Client: The target is a USP8_dimer domain-containing protein from Panagrellus redivivus.

Target sequence: MPLIKVCQSLDSLYNIAMAYLTEKDIEKAFGYFLRFVDAVVEQLPKHPNYSSITPEYNDKLCRRTIHAISTAEKLKTEIFKSYCS

Starting nanobody, numbered sequentially: QVQLVESGGGLVQAEGSLRLSCLVSGDTSGMLFLGWYRQAPGKQREFVARIYRGGLTIYADSVRGRFTISKDNSKKTLYLQMGSLQPEDTAVYYCRLQTRNAYWGQGTQVTVSS

Predicted starting complex, target first:
Amino acid sequence: MPLIKVCQSLDSLYNIAMAYLTEKDIEKAFGYFLRFVDAVVEQLPKHPNYSSITPEYNDKLCRRTIHAISTAEKLKTEIFKSYCS
Amino acid sequence: QVQLVESGGGLVQAEGSLRLSCLVSGDTSGMLFLGWYRQAPGKQREFVARIYRGGLTIYADSVRGRFTISKDNSKKTLYLQMGSLQPEDTAVYYCRLQTRNAYWGQGTQVTVSS
Repeated sequence: MPLIKVCQSLDSLYNIAMAYLTEKDIEKAFGYFLRFVDAVVEQLPKHPNYSSITPEYNDKLCRRTIHAISTAEKLKTEIFKSYCS
Repeated sequence: QVQLVESGGGLVQAEGSLRLSCLVSGDTSGMLFLGWYRQAPGKQREFVARIYRGGLTIYADSVRGRFTISKDNSKKTLYLQMGSLQPEDTAVYYCRLQTRNAYWGQGTQVTVSS
């Protein structure tokens, strides 16, 4: 799998998570944000051409990862409340 | 600048319990998560548990319900409470700090005898 295709998949995961967040589908948003984070921190560094990622794209990934983690933590609280009702 | 030191490993009987500690020192600015990984002989290092900066925890299916990850921010220490241990849990356990970069400890051996 070429690195550019992996990066396109990462962008897609994040955009899907954002779309579900906007629609208030908190369970799907939560899942896609966590899948995005896992792909960035576990899967992407294992790519043979990982060192070819530009500093600009890496900064974008870092910002999105921070946002995804923070948002997933907020959504977990909301999901827990929905199960208790 | 970042140093991770694992402790608490050892030999334990099956069905026993063990608590691992990881002391984190140095500059932890920008921390995203802390985690535990393990590597059994002849196998690839595998994910065990992760705790995100705000407290959200994630576990591998193989340890869910038996292991508990936690952190004490005042002591800068990450913990892994391992219960109902089985021989297949035998591995070197590694602490990981994720900031912009990944930092790893040297590992601590856990051996579960039958």

Consultant: Every structure and effect on binding here is a model's prediction, not a measurement.

Client: The first design is Leu32→Phe in the binder's CDR1, where leucine rests against target Ile69. What is the verdict?

Consultant: Predicted to be beneficial, so it becomes the baseline. Phe32 keeps Ile69 and also reaches target Cys62, Thr65 and Ile66. The larger ring probably covers more of this mostly nonpolar helical surface.

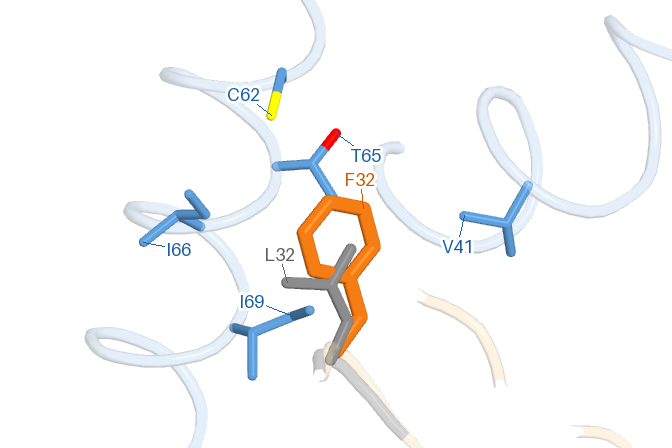
Leu32→Phe, with the old side chain gray, the new one orange, and target Val41, Cys62, Thr65, Ile66 and Ile69 blue. In every panel, a dashed line is a polar contact in that particular model; the text counts only contacts that most of the models share.

Client: Next come Tyr52→His and Leu56→Val in CDR2. Tyr52 touches target Leu34, Val37 and Ile69; Leu56 touches target Phe30, Leu34, Glu73 and Lys76, with a backbone hydrogen bond to Glu73. True or false: this design and the baseline bind about equally?

Consultant: False; predicted binding is far worse. No reliable pose emerges. Both substitutions reduce nonpolar surface, which may matter, but this pair cannot separate their effects.

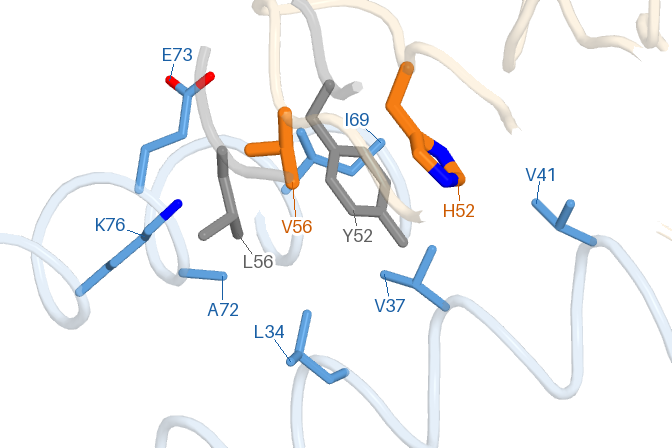
Tyr52→His and Leu56→Val near target Leu34, Val37, Ile69, Glu73 and Lys76.

Client: Gly55 in CDR2 hydrogen-bonds to target Glu73 through its backbone. Would Gly55→Lys disrupt binding?

Consultant: Yes, modelled binding weakens. Lys55 keeps that bond and gains no salt bridge, so the contacts don't explain the loss. Perhaps the turn needs glycine's backbone freedom.

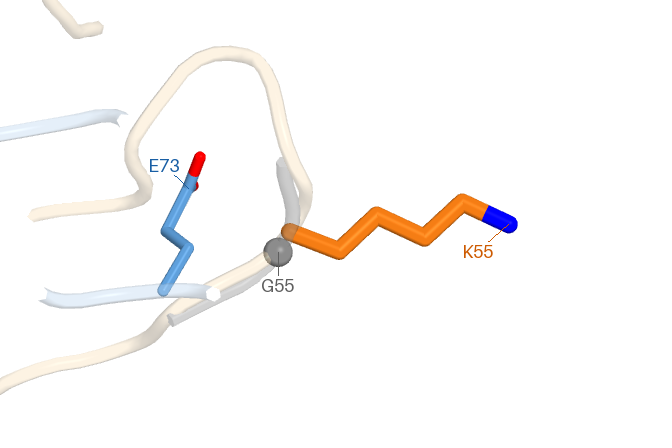
Gly55→Lys beside target Glu73.

Client: Is Leu56→Asn, replacing the leucine against target Phe30, Leu34, Glu73 and Lys76, predicted to improve on the baseline?

Consultant: No, it is a large step backward, and the binder cannot be placed with confidence. A polar amide probably suits Phe30 and its nonpolar surroundings poorly.

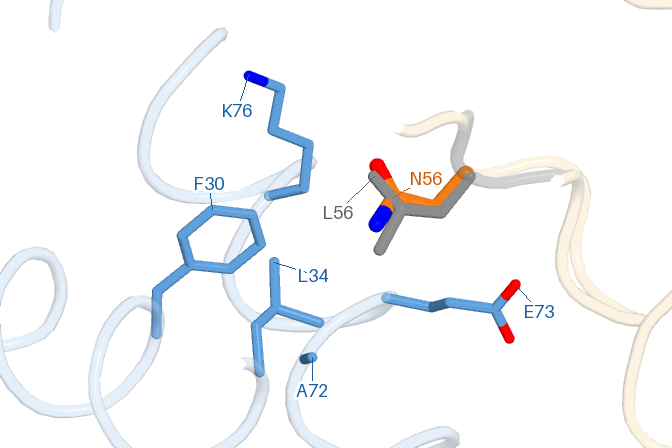
Leu56→Asn laid onto the baseline pose, near target Phe30, Leu34, Ala72, Glu73 and Lys76.

Client: In CDR2, Arg53 only grazes target Ile69 and Glu73, while Ile58 leans on target Leu34. Verdict on Arg53→Val with Ile58→Thr?

Consultant: Beneficial in the prediction, and both join Phe32 in the baseline. Val53 grazes the same residues, Thr58 hardly meets Leu34, and binder Tyr52 loses target Val37. These contacts don't account for the gain, and neither substitution can be credited alone.

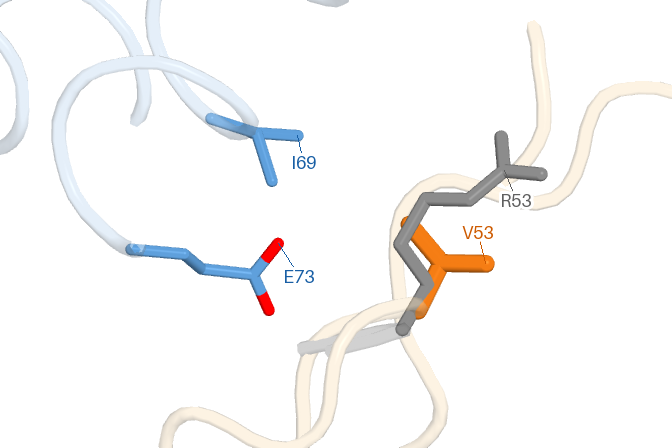
Arg53→Val near target Ile69 and Glu73.

Client: Binder Tyr52 now sits against target Leu34 and Ile69. True or false: Tyr52→Arg leaves binding about equal?

Consultant: False; it is expected to bind far worse, and its placement is uncertain. Although target Glu73 is nearby, a flexible charged chain seems a poor replacement for a ring on these hydrophobic residues.

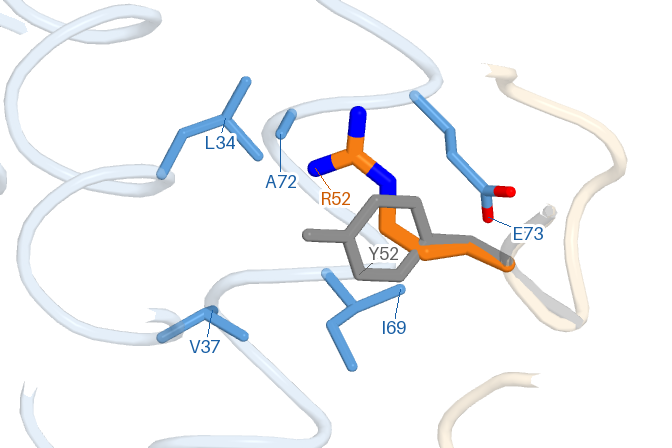
Tyr52→Arg laid onto the baseline pose, near target Leu34, Val37, Ile69, Ala72 and Glu73.

Client: Binder Phe32 covers target Cys62, Thr65, Ile66 and Ile69. Would the reversal, Phe32→Leu, disrupt binding?

Consultant: Yes, predicted binding drops, so Phe32 stays. Leucine reaches only Ile69. Elsewhere, binder Tyr52 regains target Val37 and binder Gln98 loses target Val41. Broad coverage of this helix again appears to help.

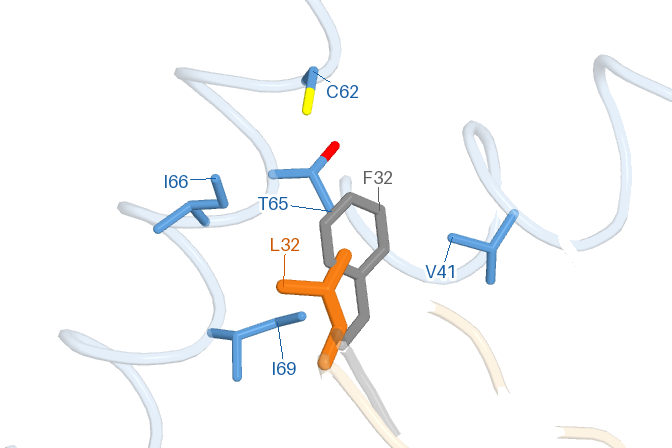
Phe32→Leu near target Val41, Cys62, Thr65, Ile66 and Ile69.

Client: Is Tyr52→Met, replacing the ring against target Leu34 and Ile69, a predicted improvement?

Consultant: No, a large step backward. Met52 holds Ile69 but not Leu34, and binder Gln98 loses target Val41. Hydrophobicity alone seems insufficient; the ring's breadth may be what spans the site.

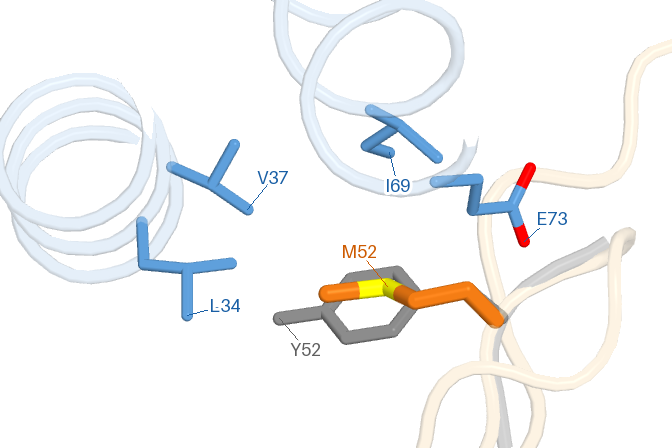
Tyr52→Met near target Leu34, Val37, Ile69 and Glu73.

Client: Arg50 in CDR2 forms a salt bridge with target Glu42. Verdict on Arg50→Val?

Consultant: Predicted to be severely detrimental, with no dependable pose. Short, uncharged valine cannot pair with the glutamate, which likely explains the loss.

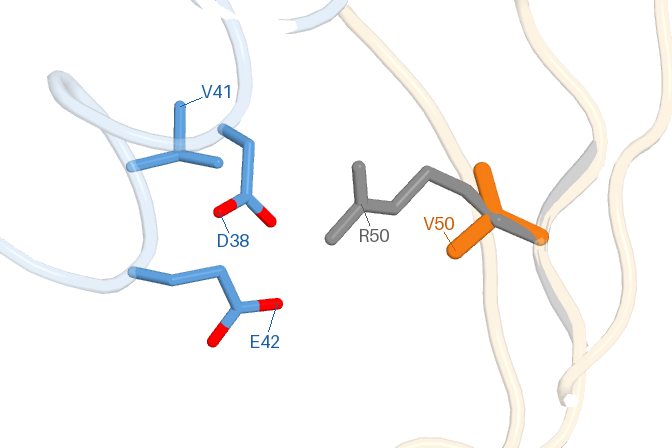
Arg50→Val laid onto the baseline pose, near target Asp38, Val41 and Glu42.

Client: Tyr52→Ala puts a methyl group where the ring meets target Leu34 and Ile69. It binds about as well as the baseline: true or false?

Consultant: False; computed binding is far worse. Ala52 only brushes target Ile69 and Glu73. Binder Phe47 picks up target Glu42, while binder Gln98 loses target Val41. Alanine probably leaves the ring's space unfilled.

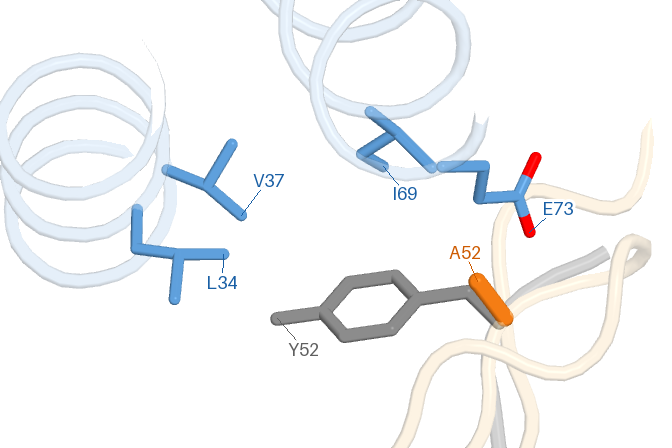
Tyr52→Ala near target Leu34, Val37, Ile69 and Glu73.

Client: Binder Leu56 now contacts target Phe30, Ala72, Glu73 and Lys76, with its backbone bonded to Glu73. Would Leu56→Val alone disrupt binding?

Consultant: Yes, severely, according to the prediction. Val56 loses Ala72 and the hydrogen bond, although binder Arg50 adds packing against target Glu42 and Tyr52 regains target Val37. Valine is shorter and branches next to the backbone, which may keep the loop from seating.

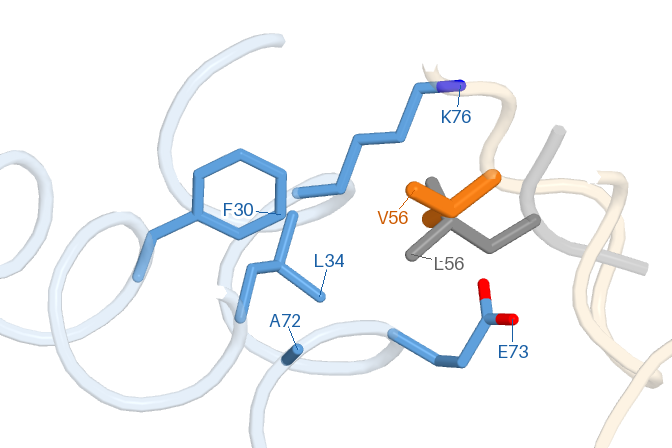
Leu56→Val near target Phe30, Leu34, Ala72, Glu73 and Lys76.

Client: Is Tyr52→Val, at the contact with target Leu34 and Ile69, expected to beat the baseline?

Consultant: No, it falls far behind, without a trustworthy pose. Valine is nonpolar but presumably too short to stand in for the ring.

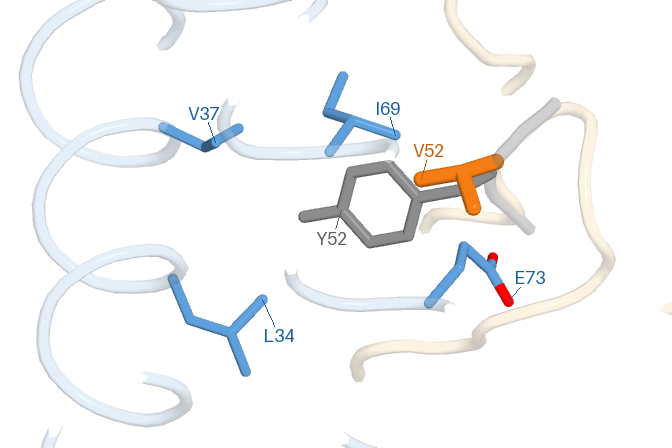
Tyr52→Val near target Leu34, Val37, Ile69 and Glu73.

Client: In CDR1, Phe32 lies across target Cys62, Thr65, Ile66 and Ile69, and Phe33 meets target Val41. Verdict on Phe32→Ser with Phe33→Tyr?

Consultant: Strongly detrimental as modelled, and the complex has no clear arrangement. Trading a ring for small, polar serine is a plausible cause, but the added hydroxyl at 33 could also contribute.

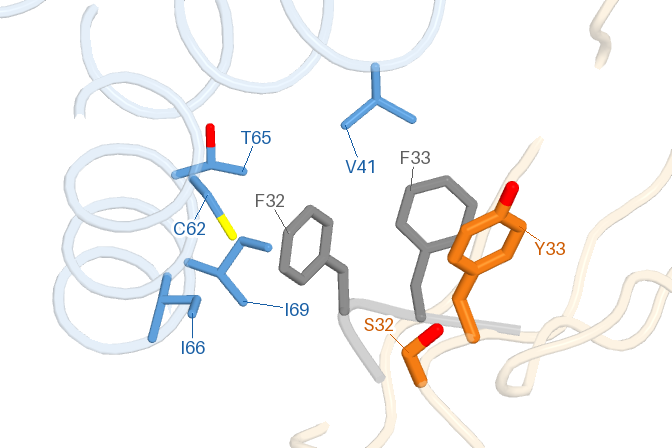
Phe32→Ser and Phe33→Tyr near target Val41, Cys62, Thr65, Ile66 and Ile69.

Client: Phe32→Trp changes that same ring over target Cys62, Thr65, Ile66 and Ile69. True or false: binding stays about equal?

Consultant: False; it is predicted to bind better, and Trp32 enters the baseline. It keeps those contacts and adds target Val41, while binder Tyr52 regains target Val37. The wider indole probably bridges more of the hydrophobic surface.

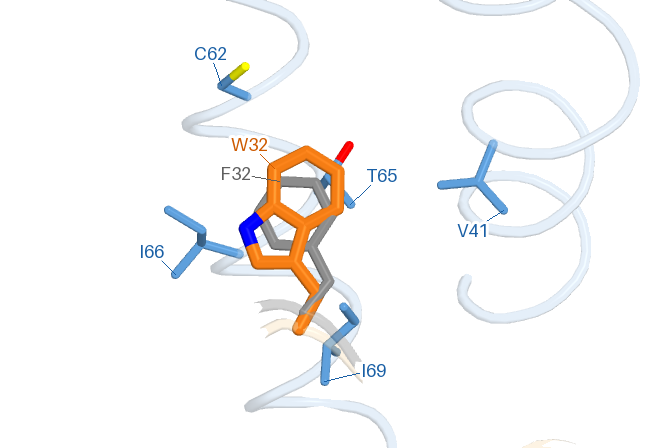
Phe32→Trp near target Val41, Cys62, Thr65, Ile66 and Ile69.

Client: Here binder Leu56 touches target Phe30, Leu34, Ala72, Glu73 and Lys76, and keeps its backbone bond to Glu73. Would Leu56→Met disrupt binding?

Consultant: No, predicted binding looks undisturbed, though without a gain leucine stays. Met56 retains everything except Leu34. Binder Thr57 gains a backbone hydrogen bond to target Lys76, while Tyr52 loses target Leu34 and Val37. A flexible nonpolar chain of similar size seems acceptable.

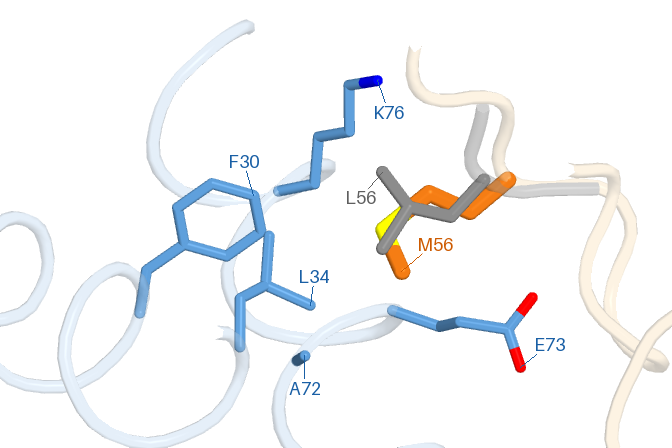
Leu56→Met near target Phe30, Leu34, Ala72, Glu73 and Lys76.

Client: Starting from those same leucine contacts, is Leu56→His a predicted improvement?

Consultant: No, a large step backward. His56 keeps the backbone bond and even adds a hydrogen bond to target Lys76, but loses Ala72, and binder Gln98 loses target Val41. A new polar bond apparently cannot replace a well-fitting aliphatic chain.

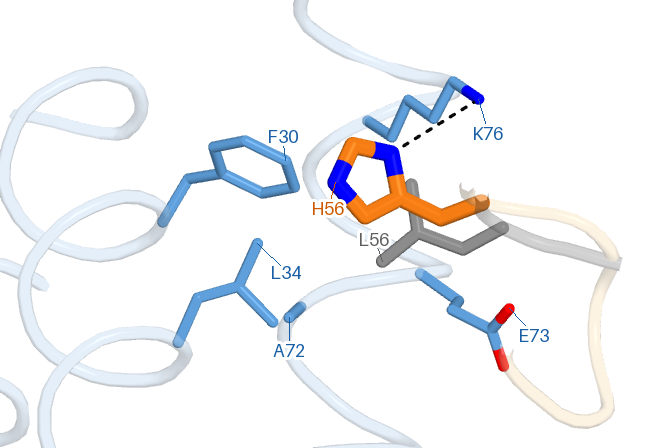
Leu56→His near target Phe30, Leu34, Ala72, Glu73 and Lys76.

Client: The binder's own Leu34, in CDR1, makes no consistent contact with the target. Verdict on Leu34→Met?

Consultant: Neutral in the prediction, so the baseline stands. Met34 has no lasting contact either, and binder Gln98 loses target Val41. A conservative substitution off the interface probably changes little.

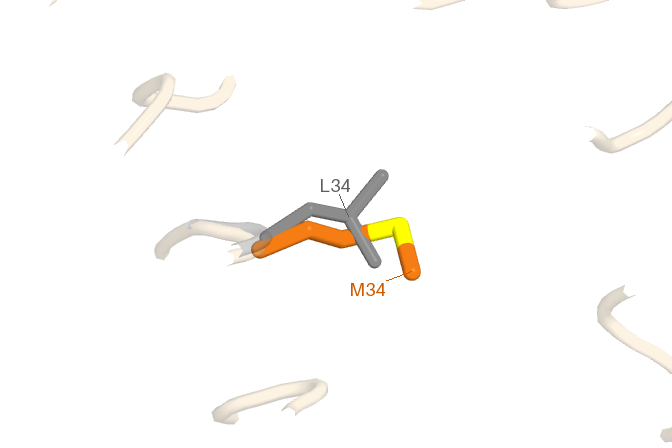
Binder Leu34→Met, with no target residue close enough to draw.

Client: Arg96 in CDR3 forms a salt bridge with target Glu42 and hydrogen-bonds to the backbone of target Val41. True or false: Arg96→Tyr binds about as well as the baseline?

Consultant: False; predicted binding is far worse. Tyr96 makes neither bond and only skims Val41, and binder Leu56 loses target Ala72. Arginine's charge and reach are the likely missing pieces.

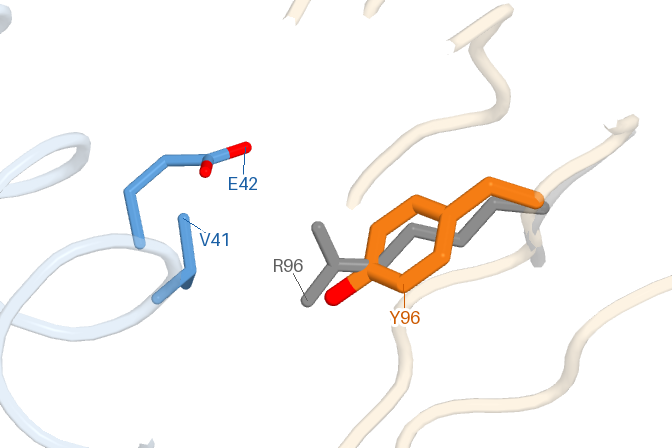
Arg96→Tyr near target Val41 and Glu42.

Client: Which design is best overall?

Consultant: The one carrying Leu32→Trp, Arg53→Val and Ile58→Thr. It is predicted to bind far better than the start, with a confidently modelled interface.

Final sequence: QVQLVESGGGLVQAEGSLRLSCLVSGDTSGMWFLGWYRQAPGKQREFVARIYVGGLTTYADSVRGRFTISKDNSKKTLYLQMGSLQPEDTAVYYCRLQTRNAYWGQGTQVTVSS

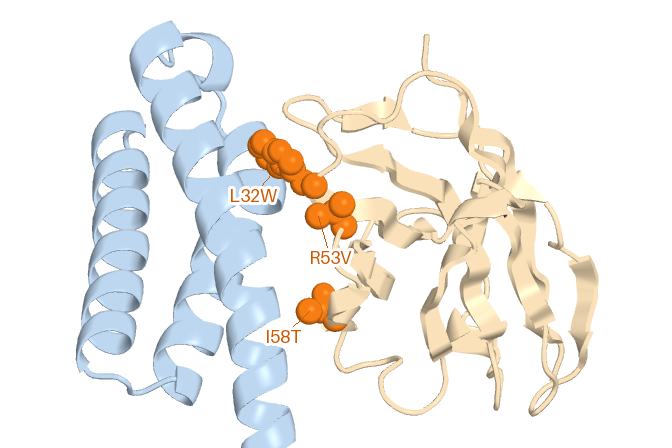
The final complex, with the target pale blue, the binder pale orange, and the substituted Trp32, Val53 and Thr58 as orange spheres.

Client: What does this target want from a binder?

Consultant: The predictions favor well-fitted hydrophobic side chains on its helices. Binder position 32 does best with a large aromatic over target Val41, Cys62, Thr65, Ile66 and Ile69: tryptophan, then phenylalanine, both ahead of leucine. Position 52 favors tyrosine against target Leu34, Val37 and Ile69. Position 56 takes leucine or methionine against target Phe30, Ala72, Glu73 and Lys76.

They also favor arginines at 50 and 96 paired with target Glu42, and glycine at 55, in the stretch from 54 to 56 whose backbone bonds to target Glu73. Val53 and Thr58 are supported only as a pair. Binder Phe33, Tyr37 and Arg100 meet target Val41, Glu42 and Asp59 respectively, but their individual importance is untested.

The predictions argue against shrinking 32, putting alanine, valine, methionine or arginine at 52, putting valine or a polar side chain at 56, and giving up either salt bridge to Glu42.